Scientist: A tryptophan on a helix, with arginines close by, marks this site on our target, a PIG-L family deacetylase from an Armatimonadota bacterium.

The target sequence is: MDNSQDMRLVESLLASNRALFVGAHPDDIEFRAGGLVHLLRRRGAEVIFVIATRGGKRLRWPLNRLLERIRSSNQLRAARILGGAEVVLRDYPDGGLPSHIDSFAEDLKSLIEQRKPDVVLCWDPEFVSHPHPDHKAAADAAAAACSDKLGKLDVGVCFYGAPRPNLWVALDDGAVRAKIKSIRAHATEAPWPYFDLRGKRWLLSWMRAEGAKVGAEYAESFRVRLTPPHPPSSP

The starting binder, a nanobody, is: QVQLVESGGGLVQSGDSLRLSCTASGRTIDNYLIGWYRQAPGKRRELVADIDLVGEPLYADSVKGRFTISRDNTKDTVYLQMNSLKPEDTAVYYCNAIDGEDSSDYWGKGTQVTVSS

The two are predicted to dock like this:
Amino acid sequence: MDNSQDMRLVESLLASNRALFVGAHPDDIEFRAGGLVHLLRRRGAEVIFVIATRGGKRLRWPLNRLLERIRSSNQLRAARILGGAEVVLRDYPDGGLPSHIDSFAEDLKSLIEQRKPDVVLCWDPEFVSHPHPDHKAAADAAAAACSDKLGKLDVGVCFYGAPRPNLWVALDDGAVRAKIKSIRAHATEAPWPYFDLRGKRWLLSWMRAEGAKVGAEYAESFRVRLTPPHPPSSP
Amino acid sequence: QVQLVESGGGLVQSGDSLRLSCTASGRTIDNYLIGWYRQAPGKRRELVADIDLVGEPLYADSVKGRFTISRDNTKDTVYLQMNSLKPEDTAVYYCNAIDGEDSSDYWGKGTQVTVSS
């Protein structure tokens, strides 16, 4: 397969000075884009996570509040492991984000105006088959907040979890290790030994499968809206 | 949801070979880590072999060199070729698939393998 991607888009993404990552739940970003976060931090870029919920839904009150506190703490630890992303935690209801899309979009718009990121990374709205509707809701809120106003990079808005990716970021061994370590920090969602026996093996093989598409050992994949390419010379 | 159906089990003699198949329906197997587990009466279910998204296998020490796992994504099927079978290989063999995207384990109903001396 010829997977010659436009390396200018990859280089533009990696050259970002400030990236805003939008997640619905603690661990979304690490699982889908932890390698990219680490690479950006390695290059000195400012990285900001905005997480809509605190992830307590699987337990009933009052134990759900304890889970939310644990997952919030784990999110902070995971961000440090990736190189020190700033974490903005919101308290929208886990499982209820679809009812709060407009509020979350206004929240994101305010943050984007304040922080002026070069790129916003979020769930792909094309990811329609999901047991958690919060991912689609977070994607819709981010899309509403962005409105093509970022303007600083060709990529502008970059989607993770994409069923039809068009951008692959190669990861070196260090980025892969940082990603795995950051996922382990979410202990309630990646408990030892179950993550190490099966989940990690799946995740490594997914990154290898994506890497093979672009001649790398590992990659993470994303979708960006492409501007039609101009011919490099007159046909 | 994916459904997994095992086939190819049976009664054989020590030293014989069998080939197990695990066929998926409902979804394609492209994004699944698929493996074989076995459970003998009174024992814990144990991993025999699995095969990842890029076709790299992992084997339990007790079967390494005798068993070979492979996948054919065009037929949504994973195979376990079992050579040089021993009585201690006697068990119900279960197919398992994991998709990290929805954090779900899927299990087949199992197929009996019995190895007589």

How do they meet, numbering each chain sequentially rather than by an antibody scheme?

Colleague: That tryptophan is the target's W202, touched by the binder's N31, L33, L53 and E101. Binder D50 and D52 form salt bridges with target R201 and R208, respectively. Nothing here comes from an assay; structures and binding effects alike are computed.

Scientist: Each candidate makes swaps in the binder's running best. What does I98F+G100F do to binding?

Colleague: Predicted binding becomes stronger. In CDR3, I98 touches only target R198, whereas F98 adds Y194, G199 and W202. G100 hardly reaches the target, but F100 lies against its F31, Y194, F195, G199 and W202. The rings probably cover an aromatic patch, with room left by the target's glycine. Both swaps carry forward and share the credit.

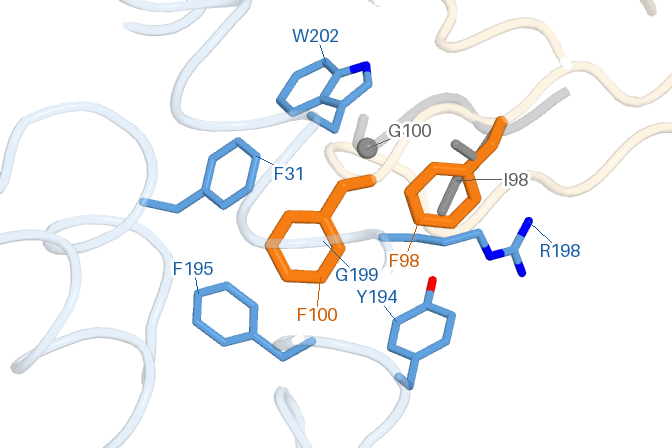
I98F+G100F beside target F31, Y194, F195, R198 and W202, with old side chains gray, new ones orange and target residues blue. Here and below, any dashes link polar atoms that lie close in one sampled model; the discussion ignores those that don't recur across predictions.

Scientist: Is the V54N candidate a stronger binder than the running best?

Colleague: No, it is predicted to be weaker. V54 in CDR2 rests against target R208 and A209. Asparagine keeps A209 and hydrogen-bonds to S205 but leaves R208, while binder D52 loses a salt bridge it has formed with R201. The new hydrogen bonds may not repay the cost of stripping water from an amide.

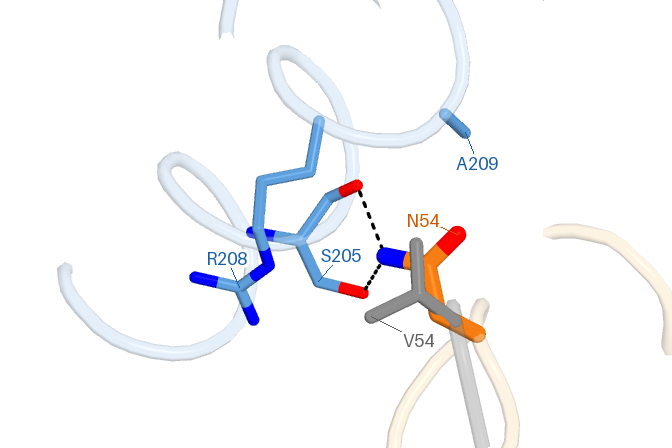
V54N beside target S205, R208 and A209.

Scientist: Does P57Y+F100M loosen the binder's hold?

Colleague: Yes, the modelled hold is reduced. Position 57 in CDR2 only grazes target R201 either way. Methionine at 100 keeps most of the ring's partners but loses target Y194. A flexible chain may fill that patch less well, though removing the proline could also matter.

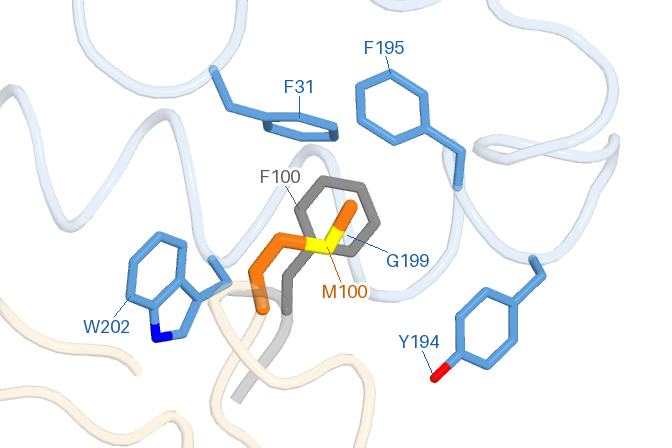
F100M among target F31, Y194, F195, G199 and W202.

Scientist: Does L58M+F98R improve binding?

Colleague: No, it makes predicted binding far worse. In the running best, L58 of CDR2 leans on target R201, and F98 on Y194, R198, G199 and W202. The candidate cannot be placed reliably, so its contacts are unknown. An arginine facing target R198 could be repelled, but neither swap is tried alone.

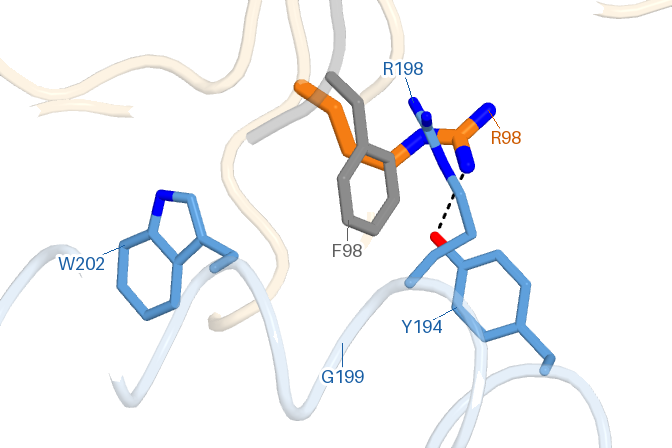
F98R with target Y194, R198, G199 and W202.

Scientist: Judge Y32F+D102E: does binding drop?

Colleague: No, it climbs in the prediction, and both swaps carry forward. Binder position 32, in CDR1, gives up a faint contact with target W202, while the longer acid at 102, in CDR3, just reaches target H130. Elsewhere, binder L33 gains target R198 and binder D52 loses R201. These shifts don't readily explain the gain.

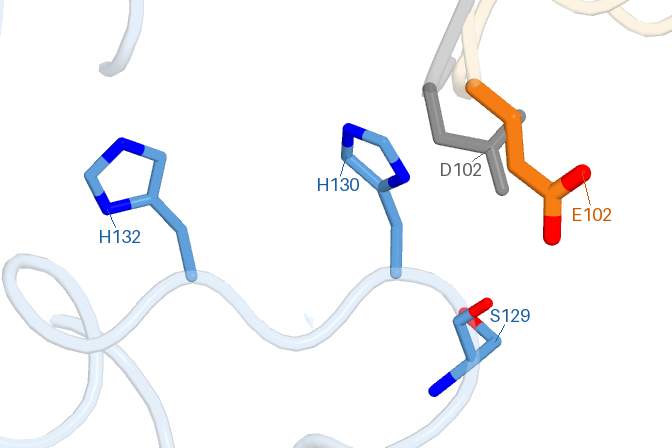
D102E near target S129, H130 and H132.

Scientist: Does D99H tend to improve or spoil binding?

Colleague: It tends to improve computed binding, so it joins the running best. Both side chains at this CDR3 position touch target W202, with no change in partners. Histidine's ring may simply be a better neighbour for tryptophan than a charged carboxylate is.

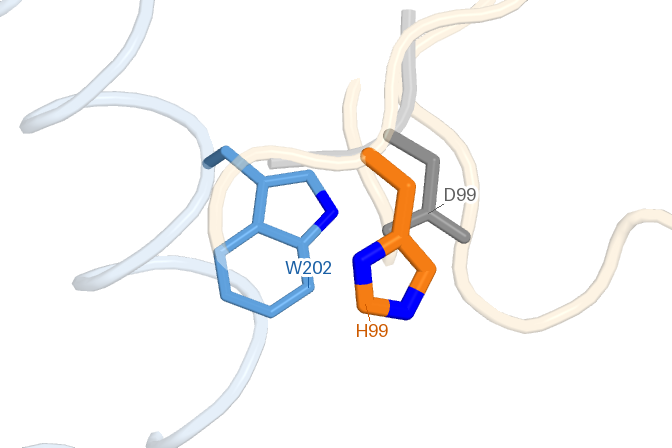
D99H beside target W202.

Scientist: What consequence does F100L have?

Colleague: Binding is expected to weaken. By now F100 touches target F31, I183, A190, F195, G199 and W202. Leucine loses I183 and A190, which suggests that being hydrophobic is not enough and the pocket needs the ring's reach.

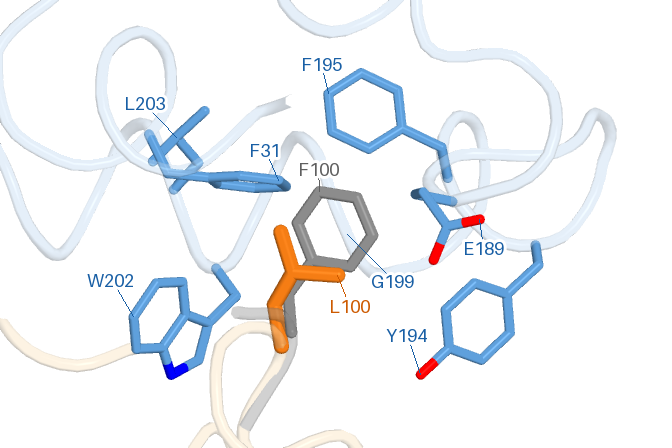
F100L among target F31, Y194, F195, G199 and W202.

Scientist: Is I51L+D52E stronger than the running best?

Colleague: No, it is predicted to be far weaker. In CDR2, position 51 loses its glancing contact with target R201. D52 touches only S205, while E52 adds salt bridges to target R201 and R208. However, binder L53 comes off W202 and S205. The swaps may distort the loop at a cost the charge pairs cannot cover.

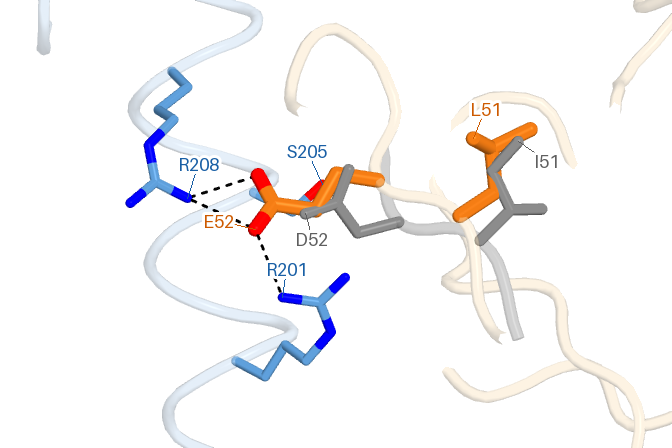
I51L+D52E beside target R201, S205 and R208.

Scientist: Does E102F reduce the hold on the target?

Colleague: Yes, the predicted hold is reduced. E102 rests against target H130, and phenylalanine keeps that contact while adding F127. Meanwhile, binder F100 loses target I183, so a gain at the rim may come at the expense of seating in the pocket.

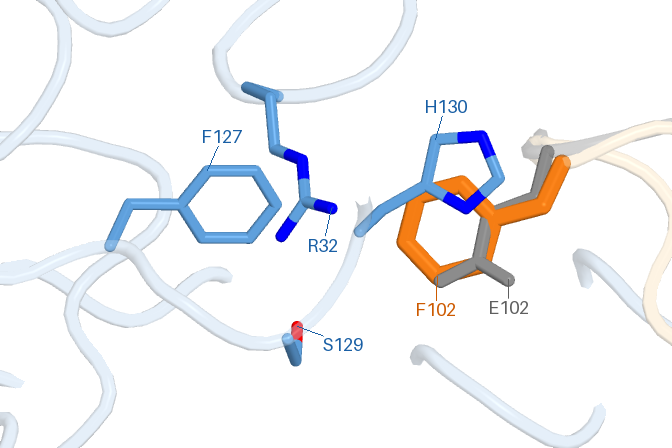
E102F near target R32, F127, S129 and H130.

Scientist: Does F100Y improve binding?

Colleague: No, modelled binding gets worse. Tyrosine hydrogen-bonds to the backbone of target E189 and touches Y194, but gives up I183 and A190. Its hydroxyl probably keeps the ring from settling where phenylalanine does.

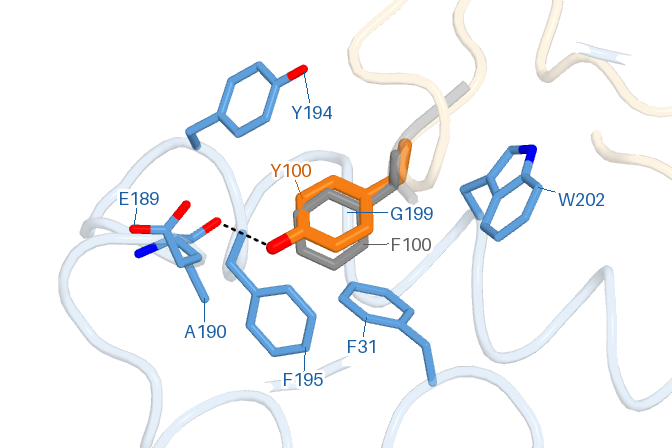
F100Y among target F31, E189, A190, Y194, F195 and W202.

Scientist: Judge Y106L: does binding fall?

Colleague: No, it is predicted to hold about steady, and the running best stays. Neither residue at this end of CDR3 makes lasting contact with the target, which probably explains the indifference.

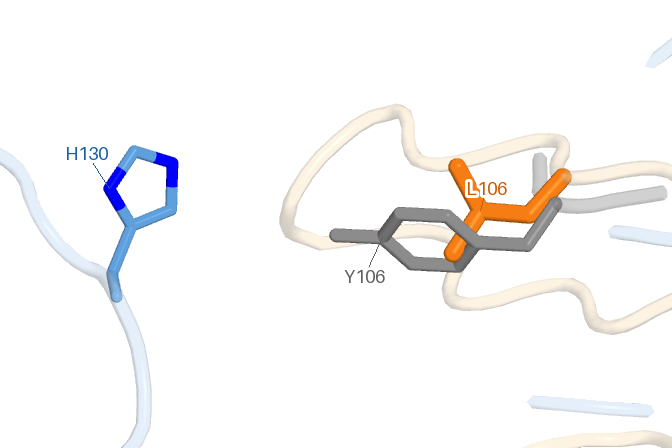
Y106L with target H130.

Scientist: Does D52Y+L53A tend to help or spoil binding?

Colleague: It tends to spoil it in the prediction. Tyrosine at 52 keeps target S205 and adds W206 and A209. Alanine, however, loses everything L53 has: packing against target W202, S205 and W206, and a backbone hydrogen bond to S205. The new ring seems not to compensate, though the two effects cannot be separated.

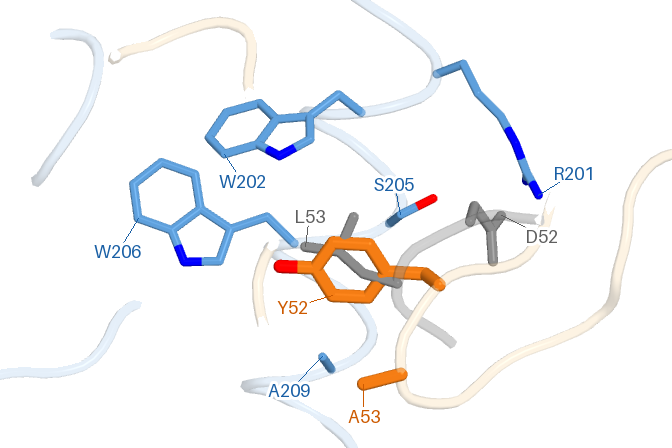
D52Y+L53A beside target W202, S205, W206 and A209.

Scientist: What happens to binding with D52E+L53F?

Colleague: Computed binding becomes far weaker. E52 again pairs with target R201 and R208, and F53 keeps leucine's partners while adding A209. Elsewhere, binder V54 loses target R208 and binder F100 loses I183. The larger residues may nudge the binder out of position, but the contacts hardly explain so large a fall.

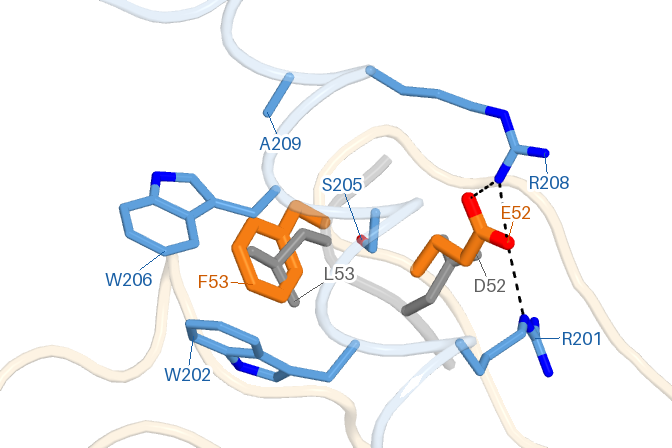
D52E+L53F beside target R201, W202, S205, W206, R208 and A209.

Scientist: Is L33E+D52E a stronger binder than the running best?

Colleague: No, far weaker by prediction. Beforehand, L33 in CDR1 lies against target R198, and D52 against S205. Afterwards, no trustworthy arrangement emerges. Acids might look suited to this arginine-rich helix, but crowding them near binder D50 could cause repulsion while sacrificing leucine's packing.

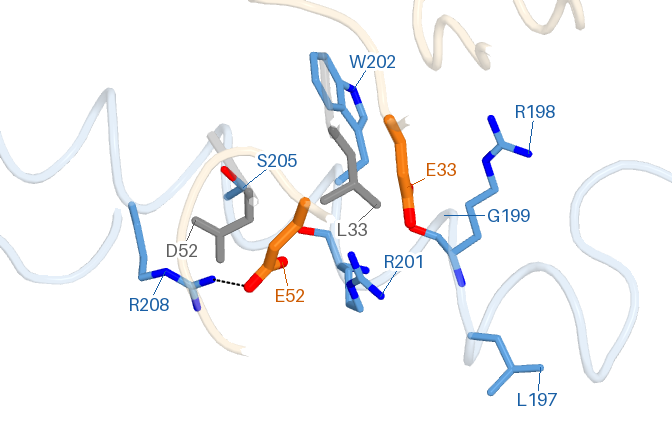
L33E+D52E with target R198, R201, W202, S205 and R208.

Scientist: Does L58I+D105F weaken the hold?

Colleague: No, the expected hold is about the same, and neither swap is kept. Isoleucine at 58 touches target R201 as leucine does. In CDR3, position 105 trades a salt bridge with target R198 for packing against Y194, possibly an even exchange.

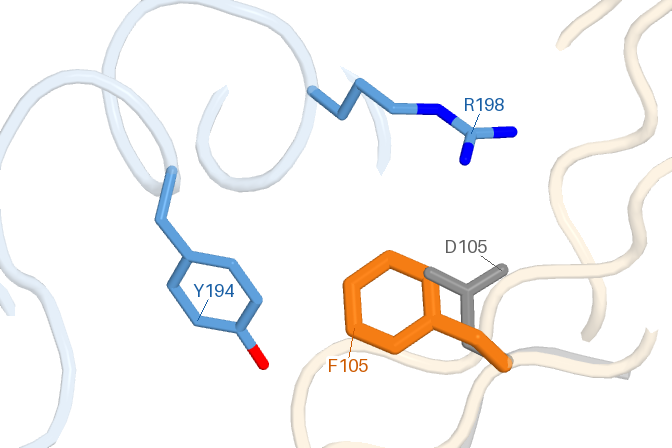
D105F beside target Y194 and R198.

Scientist: Which design is best overall?

Colleague: The one carrying Y32F+I98F+D99H+G100F+D102E. It is predicted to bind far better than the start, with a confidently modelled interface.

Its sequence is: QVQLVESGGGLVQSGDSLRLSCTASGRTIDNFLIGWYRQAPGKRRELVADIDLVGEPLYADSVKGRFTISRDNTKDTVYLQMNSLKPEDTAVYYCNAFHFEESSDYWGKGTQVTVSS

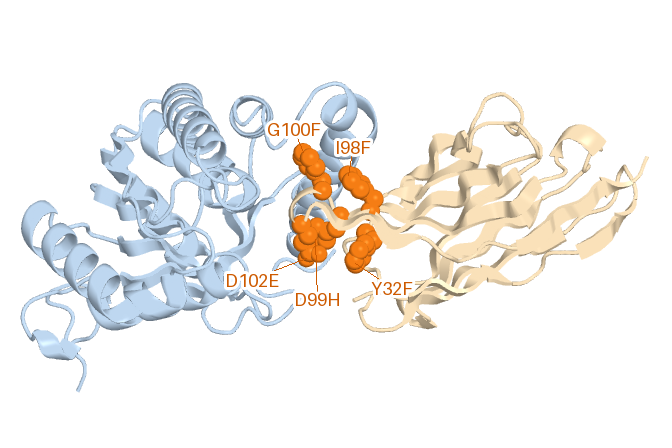
The whole final complex, with the target pale blue, the binder pale orange and side chains that differ from the start as orange spheres.

Scientist: So what does this target want from a binder?

Colleague: The predictions favor CDR3 rings around target W202: phenylalanine at 98, histidine at 99 and phenylalanine at 100, where it reaches target I183 and A190 and outperforms leucine and tyrosine. In CDR2, they favor a short acid at 52 and moderate hydrophobic side chains, L53 and V54, along the helix. Around that core, binder D50, E101 and D105 pair with target R201, R32 and R198, respectively, although the last pairing appears replaceable.

They disfavor asparagine at 54 and phenylalanine at 102. Arginine at 98 and glutamate at 52 also look risky, though both appear only alongside other swaps. Above all, the predictions favor preserving the hydrophobic fit over adding hydrogen bonds or salt bridges that disturb it.